Designing a minibinder against a bacterial DUF86 domain-containing protein

The site on this bacterial DUF86 domain-containing protein posed a problem of mixed chemistry. Its largely helical surface placed leucines, isoleucine and exposed glycines among acidic and basic side chains. A binder had to cover the greasy parts while leaving nearby polar groups with either a partner or access to water. All structures and outcomes here were computed by a predictive model, and none was measured.

Target sequence: MVLKQEIISERLKEMDTVLEELSLYRDKSPEDLKASLSMRWTVERGLIALANLVFDAADHILSGHFGVYSDTYEDTLQQLRDKGVVSQSLYQKIKGLGGLRNILVHDYLKVDLTELQRNLLKAFEVFPAFSSEIQQWLKTVA

Starting binder, 64 residues: MTEEEARRKFYKDLDEGGKAFDALKEAYIKEYGKEPSADEMFGLDYTDEMEEIAFELYKKYILK

In the starting model, the binder's first helix lay by the target's Thr72, Tyr73 and Glu74, and its second helix reached Ile103 and Lys110. A long binder loop crossed the target's Gly96, Leu100 and Val126, and the third helix met Lys95. Every edit was made to the binder, in the best design so far, and judged against that design.

The first design carried F42Y. In the long loop, the binder's Phe42 rested against the target's Gly99, Leu100, Ile103 and Glu115. With this edit applied, binding was predicted to persist about unchanged. Tyr42 kept the first three neighbors but lost Glu115. The shared aromatic ring probably did the useful work, with little added by the hydroxyl. The starting binder was retained.

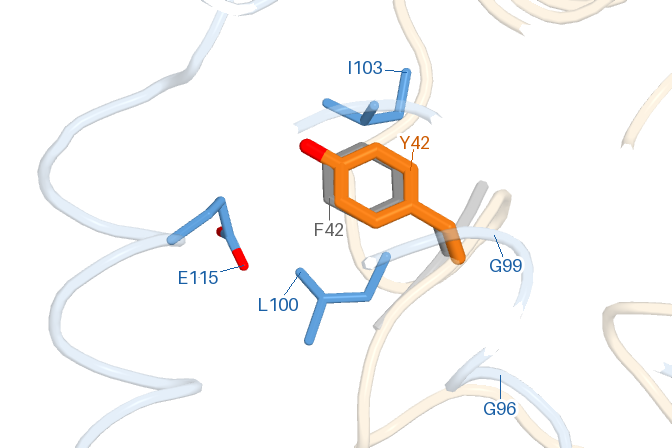
F42Y near the target's Gly99, Leu100, Ile103 and Glu115, with the old side chain gray, the new one orange and target residues blue. Dashes in these pictures mark polar contacts in a single prediction; a bond that most other predictions lack is treated as absent in the text.

Next came L14E, in the first helix, where the binder's Leu14 hydrogen-bonded through its backbone to the target's Asn102. Given this edit, predicted binding rose. Glu14 made the same bond and nothing new, so the contacts did not explain the gain. A charged side chain may simply have suited a position where leucine had no target surface to cover. L14E was carried forward.

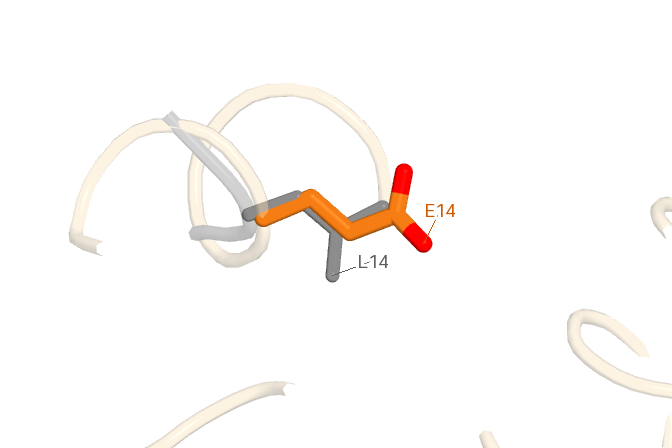
L14E, with no target residue near enough to be drawn.

R8V shortened the binder's Arg8, a first-helix residue that only grazed the target's Asp75. This binder was a comparable predicted hit to the best design so far. Val8 had no lasting contact with the target, and the salt bridge from the binder's Lys12 to the target's Asp71 disappeared. Neither loss seemed costly here. The edit was not kept.

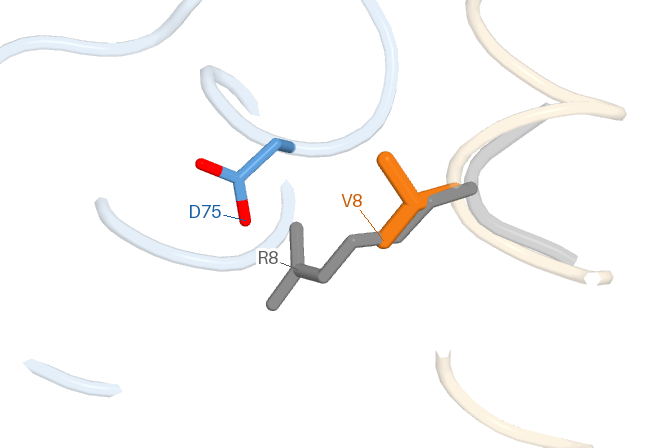
R8V beside the target's Asp75.

D15H altered the binder's Asp15, which sat in the first helix against the target's Thr72 and Tyr73 and hydrogen-bonded to the Tyr73 backbone. Binding was expected to weaken greatly. His15 preserved those contacts, while the binder's Tyr11 gained packing with the target's Gln78 and its Asp48 lost packing with Lys95. Tyr73 lies at the start of a target helix, where exposed backbone NH groups favor a negative charge. A bulkier, largely neutral ring was probably a poor substitute, and Asp15 stayed.

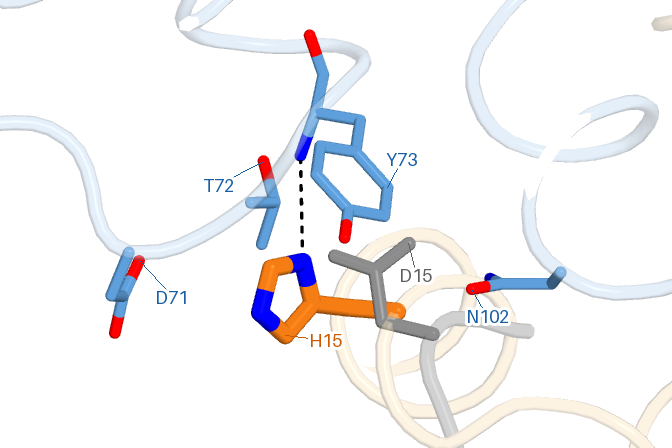
D15H among the target's Asp71, Thr72, Tyr73 and Asn102.

R8K exchanged the binder's Arg8, at the fringe of the target's Asp75, for another basic residue. Modelled binding stayed level. Like valine, lysine formed no consistent target contact, which suggested that the arginine contributed little to the interface. The edit was set aside.

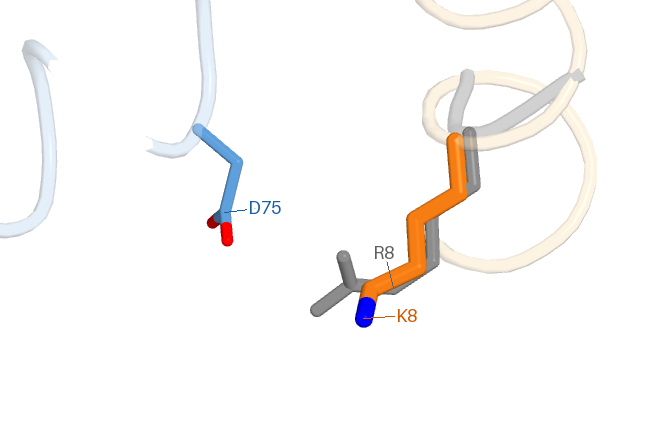
R8K beside the target's Asp75.

D15N replaced the carboxylate of the binder's Asp15, bonded to the target's Tyr73 backbone and lying against Thr72, with an amide. The result was a weaker predicted hit than the best design so far. Asn15 held the old contacts and added a hydrogen bond to the target's Glu74, whose nearby acidic binder residue was now Glu14 instead of Glu51. Because asparagine nearly matches aspartate in shape, the missing charge was the likeliest cause. Asp15 was retained.

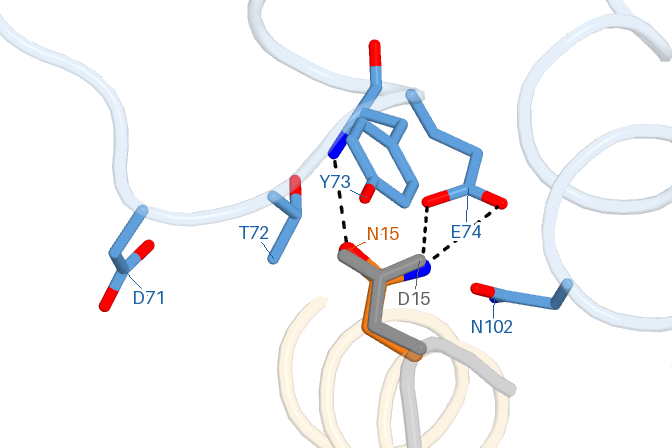
D15N with the target's Thr72, Tyr73, Glu74 and Asn102.

A38E lengthened the binder's Ala38, a loop residue that leaned on the target's Glu115. The interaction was predicted to remain much the same. Glu38 lay against the target's Asp112 instead, bringing two negative charges together. Water may have screened the repulsion, or the added contact may have offset it. The edit was not adopted.

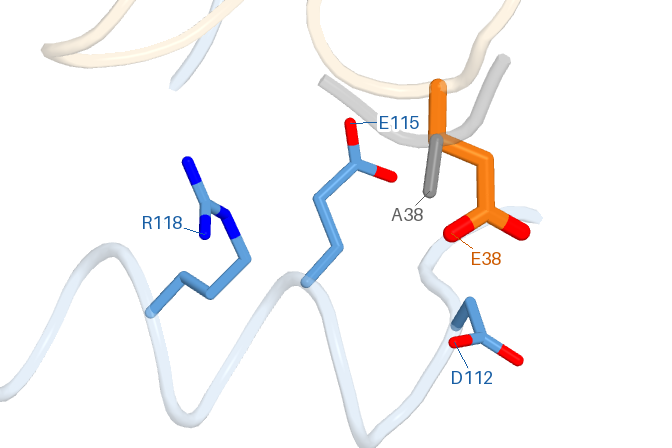
A38E near the target's Asp112, Glu115 and Arg118.

D15S+L44W changed two regions at once. The binder's Asp15 engaged the target's Thr72 and Tyr73, while its loop residue Leu44 nestled against Leu97, Lys122 and Val126 and made a backbone hydrogen bond to Asn119. Predicted binding dropped sharply. The model could not place this binder reliably, so no new contacts could be read. Losing the aspartate was a plausible cause, given the earlier designs, but tryptophan might also have been too large. Both edits were discarded.

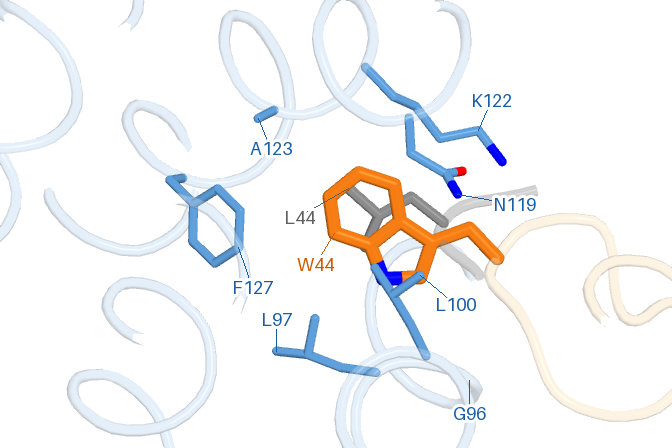
L44W with the target's Leu97, Leu100, Asn119, Lys122 and Phe127.

G17Y put a ring on the binder's Gly17, in the turn after the first helix, where it only brushed the target's Asn102 and His106. This binder was a weaker hit in the prediction. Tyr17 did settle against His106. Glycine, however, allows backbone angles that other residues resist, so strain in the turn may have outweighed the contact. Gly17 stayed.

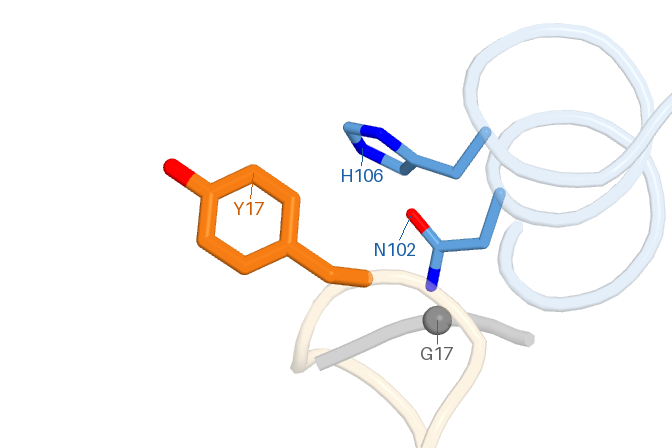
G17Y near the target's Asn102 and His106.

D15T placed a branched alcohol where the binder's Asp15 met the target's Thr72 and the Tyr73 backbone. Binding was expected to weaken. Thr15 kept these contacts and added a backbone hydrogen bond to the target's Asn102, while the binder's Asp48 lost its packing with Lys95. Histidine, asparagine and threonine had all preserved the Tyr73 bond and all fared worse, again pointing to the aspartate's charge. The edit was dropped.

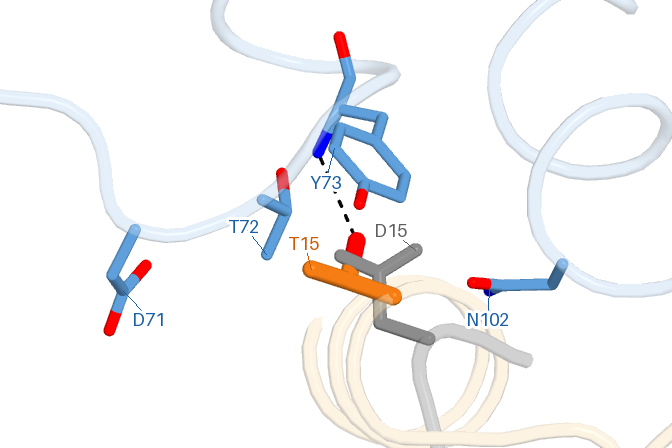
D15T among the target's Asp71, Thr72, Tyr73 and Asn102.

R8W+E16M made two first-helix positions hydrophobic. The binder's Arg8 had only slight contact with the target's Asp75, as did its Glu16 with His106. With this pair, computed binding fell. Trp8 skimmed the target's Asp71, Met16 stayed marginal to His106, and the binder's Lys12 lost its salt bridge to Asp71. R8V had lost that bridge without penalty, so exposed greasy side chains were perhaps the better explanation, though neither edit could be singled out. Neither was kept.

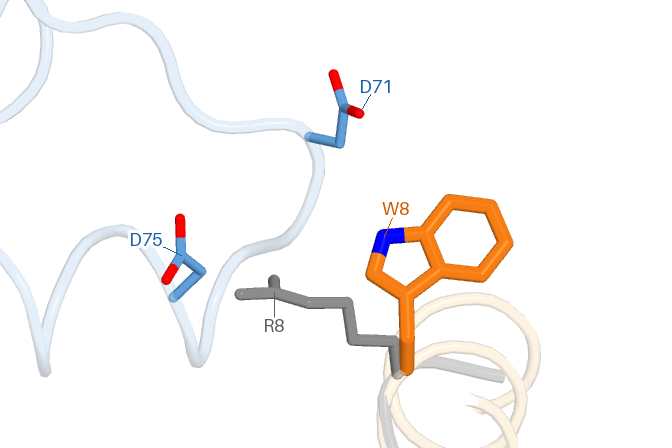
R8W near the target's Asp71 and Asp75.

The next design was F21Y+L44F. The binder's Phe21, in the second helix, touched the target's Ile103, and its Leu44 lay against Leu97, Lys122 and Val126 with a backbone bond to Asn119. This binder was a stronger predicted hit than the best design so far. Tyr21 still touched Ile103. Phe44 kept the leucine's contacts and extended its packing to the target's Leu100, Asn119, Ala123 and Phe127, and the binder's Asp15 gained a hydrogen bond to Asn102. Fuller filling of this hydrophobic pocket between helices was an attractive explanation, but the edits were never tested separately. Both were carried forward.

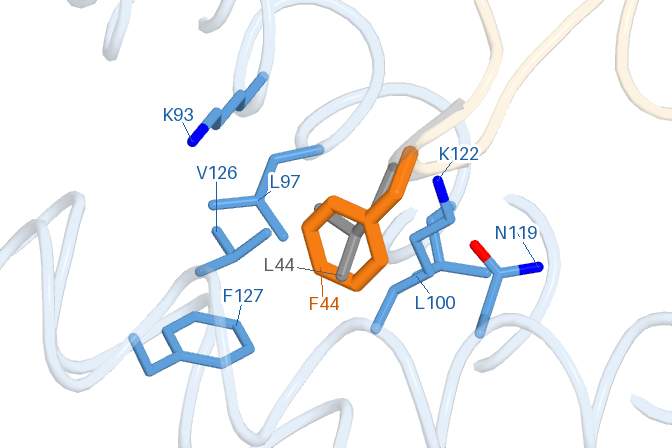
L44F with the target's Leu97, Leu100, Asn119, Lys122, Val126 and Phe127.

A54L enlarged the binder's Ala54, a third-helix residue with no regular target contact. With the edit applied, binding was predicted to strengthen. Leu54 did not engage the target either, although the packing against the target's Glu115 passed from the binder's Ala38 to its Asp39. Any benefit was probably indirect, perhaps from firmer packing within the binder that positioned the loop. A54L joined the best design so far.

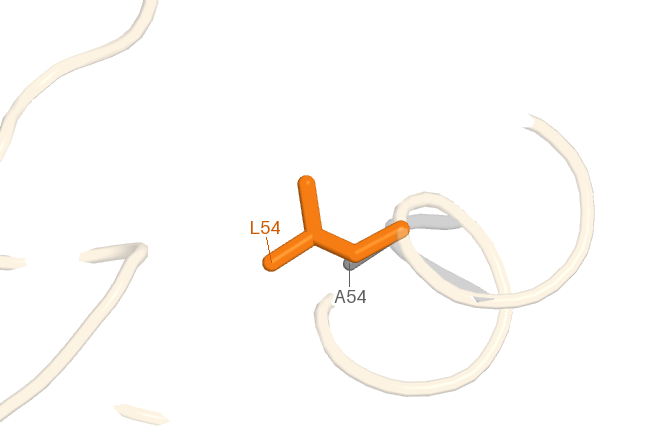
A54L, with no target residue close enough to appear.

K12N changed the binder's Lys12, which reached from the first helix to lie along the target's Asp71 and Thr72 and form a salt bridge with Asp71. Predicted binding dropped steeply. The shorter, neutral Asn12 hardly reached either residue. Since the bridge alone had seemed dispensable in R8V, the loss of lysine's long chain along this target loop may have mattered as well as its charge. Lys12 was retained.

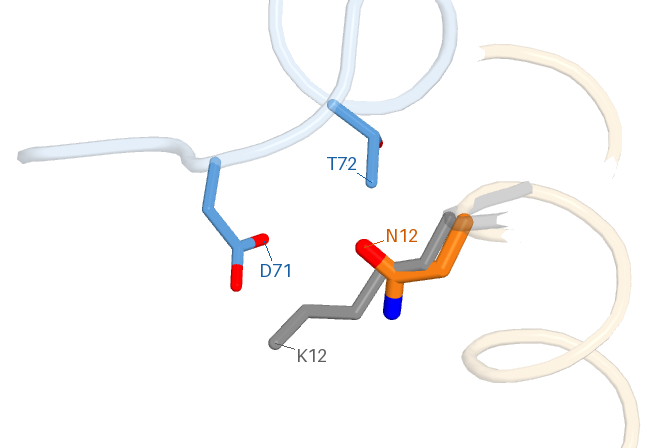
K12N beside the target's Asp71 and Thr72.

K12G+A38S removed the side chain of the binder's Lys12, partner to the target's Asp71 and Thr72, and added a hydroxyl to its Ala38, by then only loosely touching Glu115. The pair gave a weaker predicted hit. Gly12 kept just a faint contact with Thr72, while Ser38 hydrogen-bonded to Glu115 through both backbone and side chain. The decline fitted the loss of lysine. It was milder than with K12N, so the serine might have compensated, but that was not tested. Both edits were left behind.

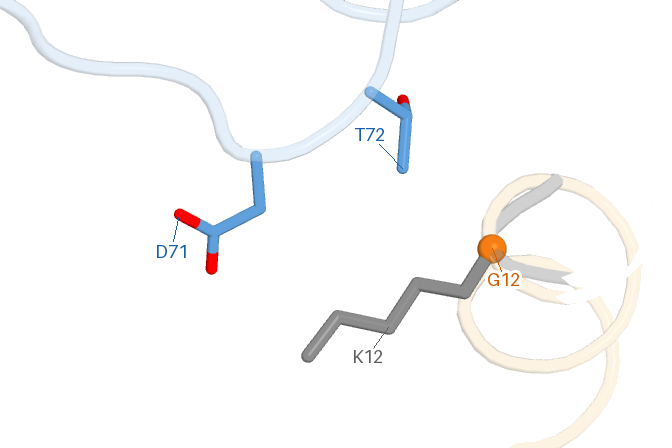
K12G beside the target's Asp71 and Thr72.

T47R altered the binder's Thr47, just before the third helix and only lightly in touch with the target's Lys95. Binding was expected to weaken substantially. Arg47 found no stable partner, and the binder's Glu51 lost its packing against Lys95. A positive charge may have disturbed the acidic binder residues around that lysine, or threonine may have been needed to cap the helix. Thr47 stayed.

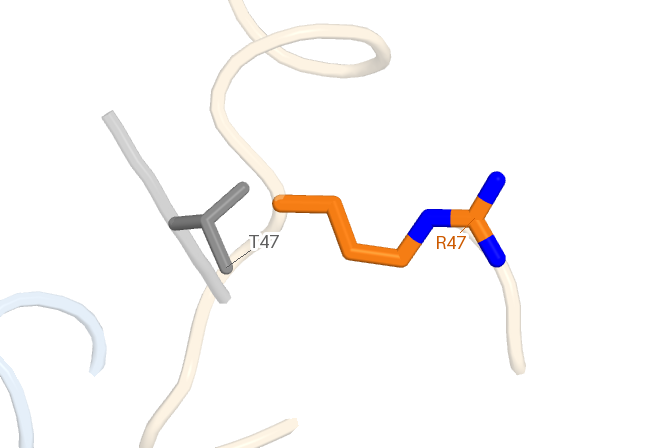
T47R, with no target residue within drawing range.

E14I+Y21W revisited the binder's Glu14, whose backbone bonded to the target's Asn102, and its Tyr21, which rested on Ile103. Given these edits, modelled binding dropped. Ile14 and Trp21 kept the same contacts, while the binder's Asp15 now bonded to Asn102 through its backbone instead of its side chain. A hydrophobic residue at position 14 would have undone the benefit of L14E, but the larger ring could also have been responsible. Neither edit was kept.

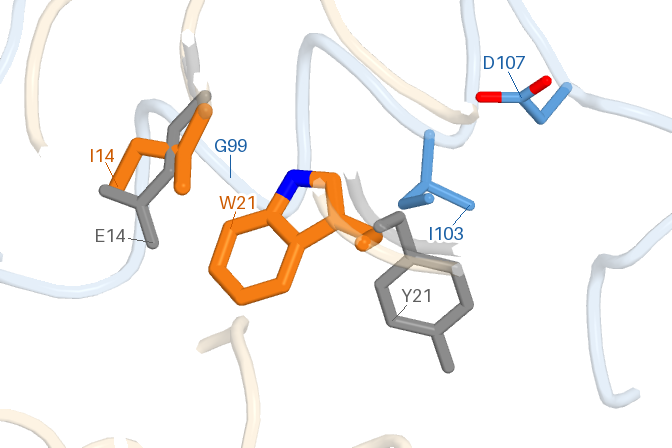
Y21W and E14I, with the target's Gly99, Ile103 and Asp107.

F42Y was then tried in the updated binder, where Phe42 covered the target's Gly99, Leu100 and Ile103. It was a comparable predicted hit to the best design so far. Tyr42 covered the same residues, again suggesting that the hydroxyl was tolerated without being useful. Phe42 remained.

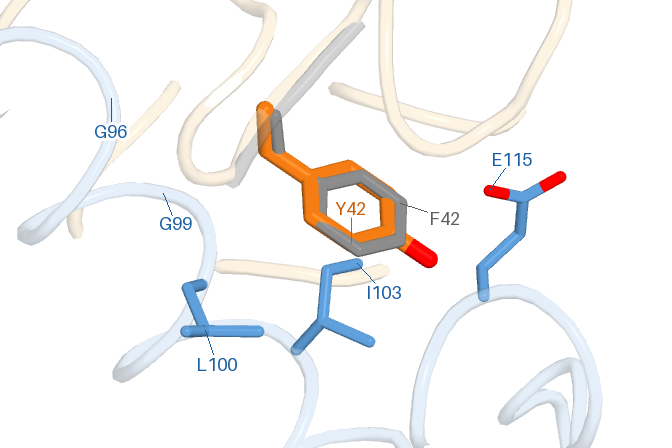
F42Y near the target's Gly99, Leu100, Ile103 and Glu115.

The best design overall carried L14E+F21Y+L44F+A54L. Its interface was modelled with confidence, and its predicted binding was far better than that of the starting binder.

Final binder: MTEEEARRKFYKDEDEGGKAYDALKEAYIKEYGKEPSADEMFGFDYTDEMEEILFELYKKYILK

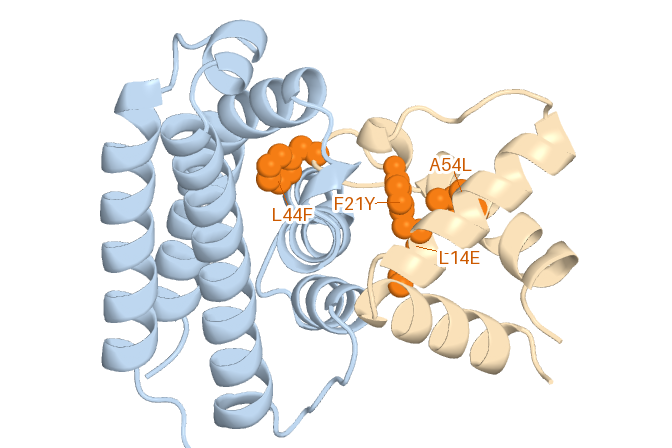
The final complex, with the target pale blue, the binder pale orange and the side chains that differ from the start as orange spheres.

The predictions favored a binder with an aromatic center and well-placed charges around it. The center was Phe44 in the target's pocket by Leu97, Leu100, Val126 and Phe127, either phenylalanine or tyrosine at binder position 42 over Gly99 to Ile103, and Tyr21 on Ile103. The preferences at 21 and 44 rested on a paired edit. The clearest polar preferences were the binder's Asp15 at the target's Tyr73 backbone and its long, basic Lys12 along Asp71 and Thr72. The final model also paired the binder's Asp22, Asp39 and Asp45 with the target's Lys110, Arg118 and Lys122, respectively, and its Asp48 and Glu51 with Lys95, though these binder residues were never varied.

The predictions also favored glutamate at binder position 14 and leucine at 54, although neither side chain gripped the target, and they tolerated modest changes at 8 and 38. They disfavored neutralizing Asp15, shortening Lys12, placing arginine at 47 and replacing Gly17 with a bulky ring. Designs with tryptophan at 8, 21 or 44 all fared worse, though always alongside another edit. On this target, an extra modelled contact did not by itself mean better predicted binding.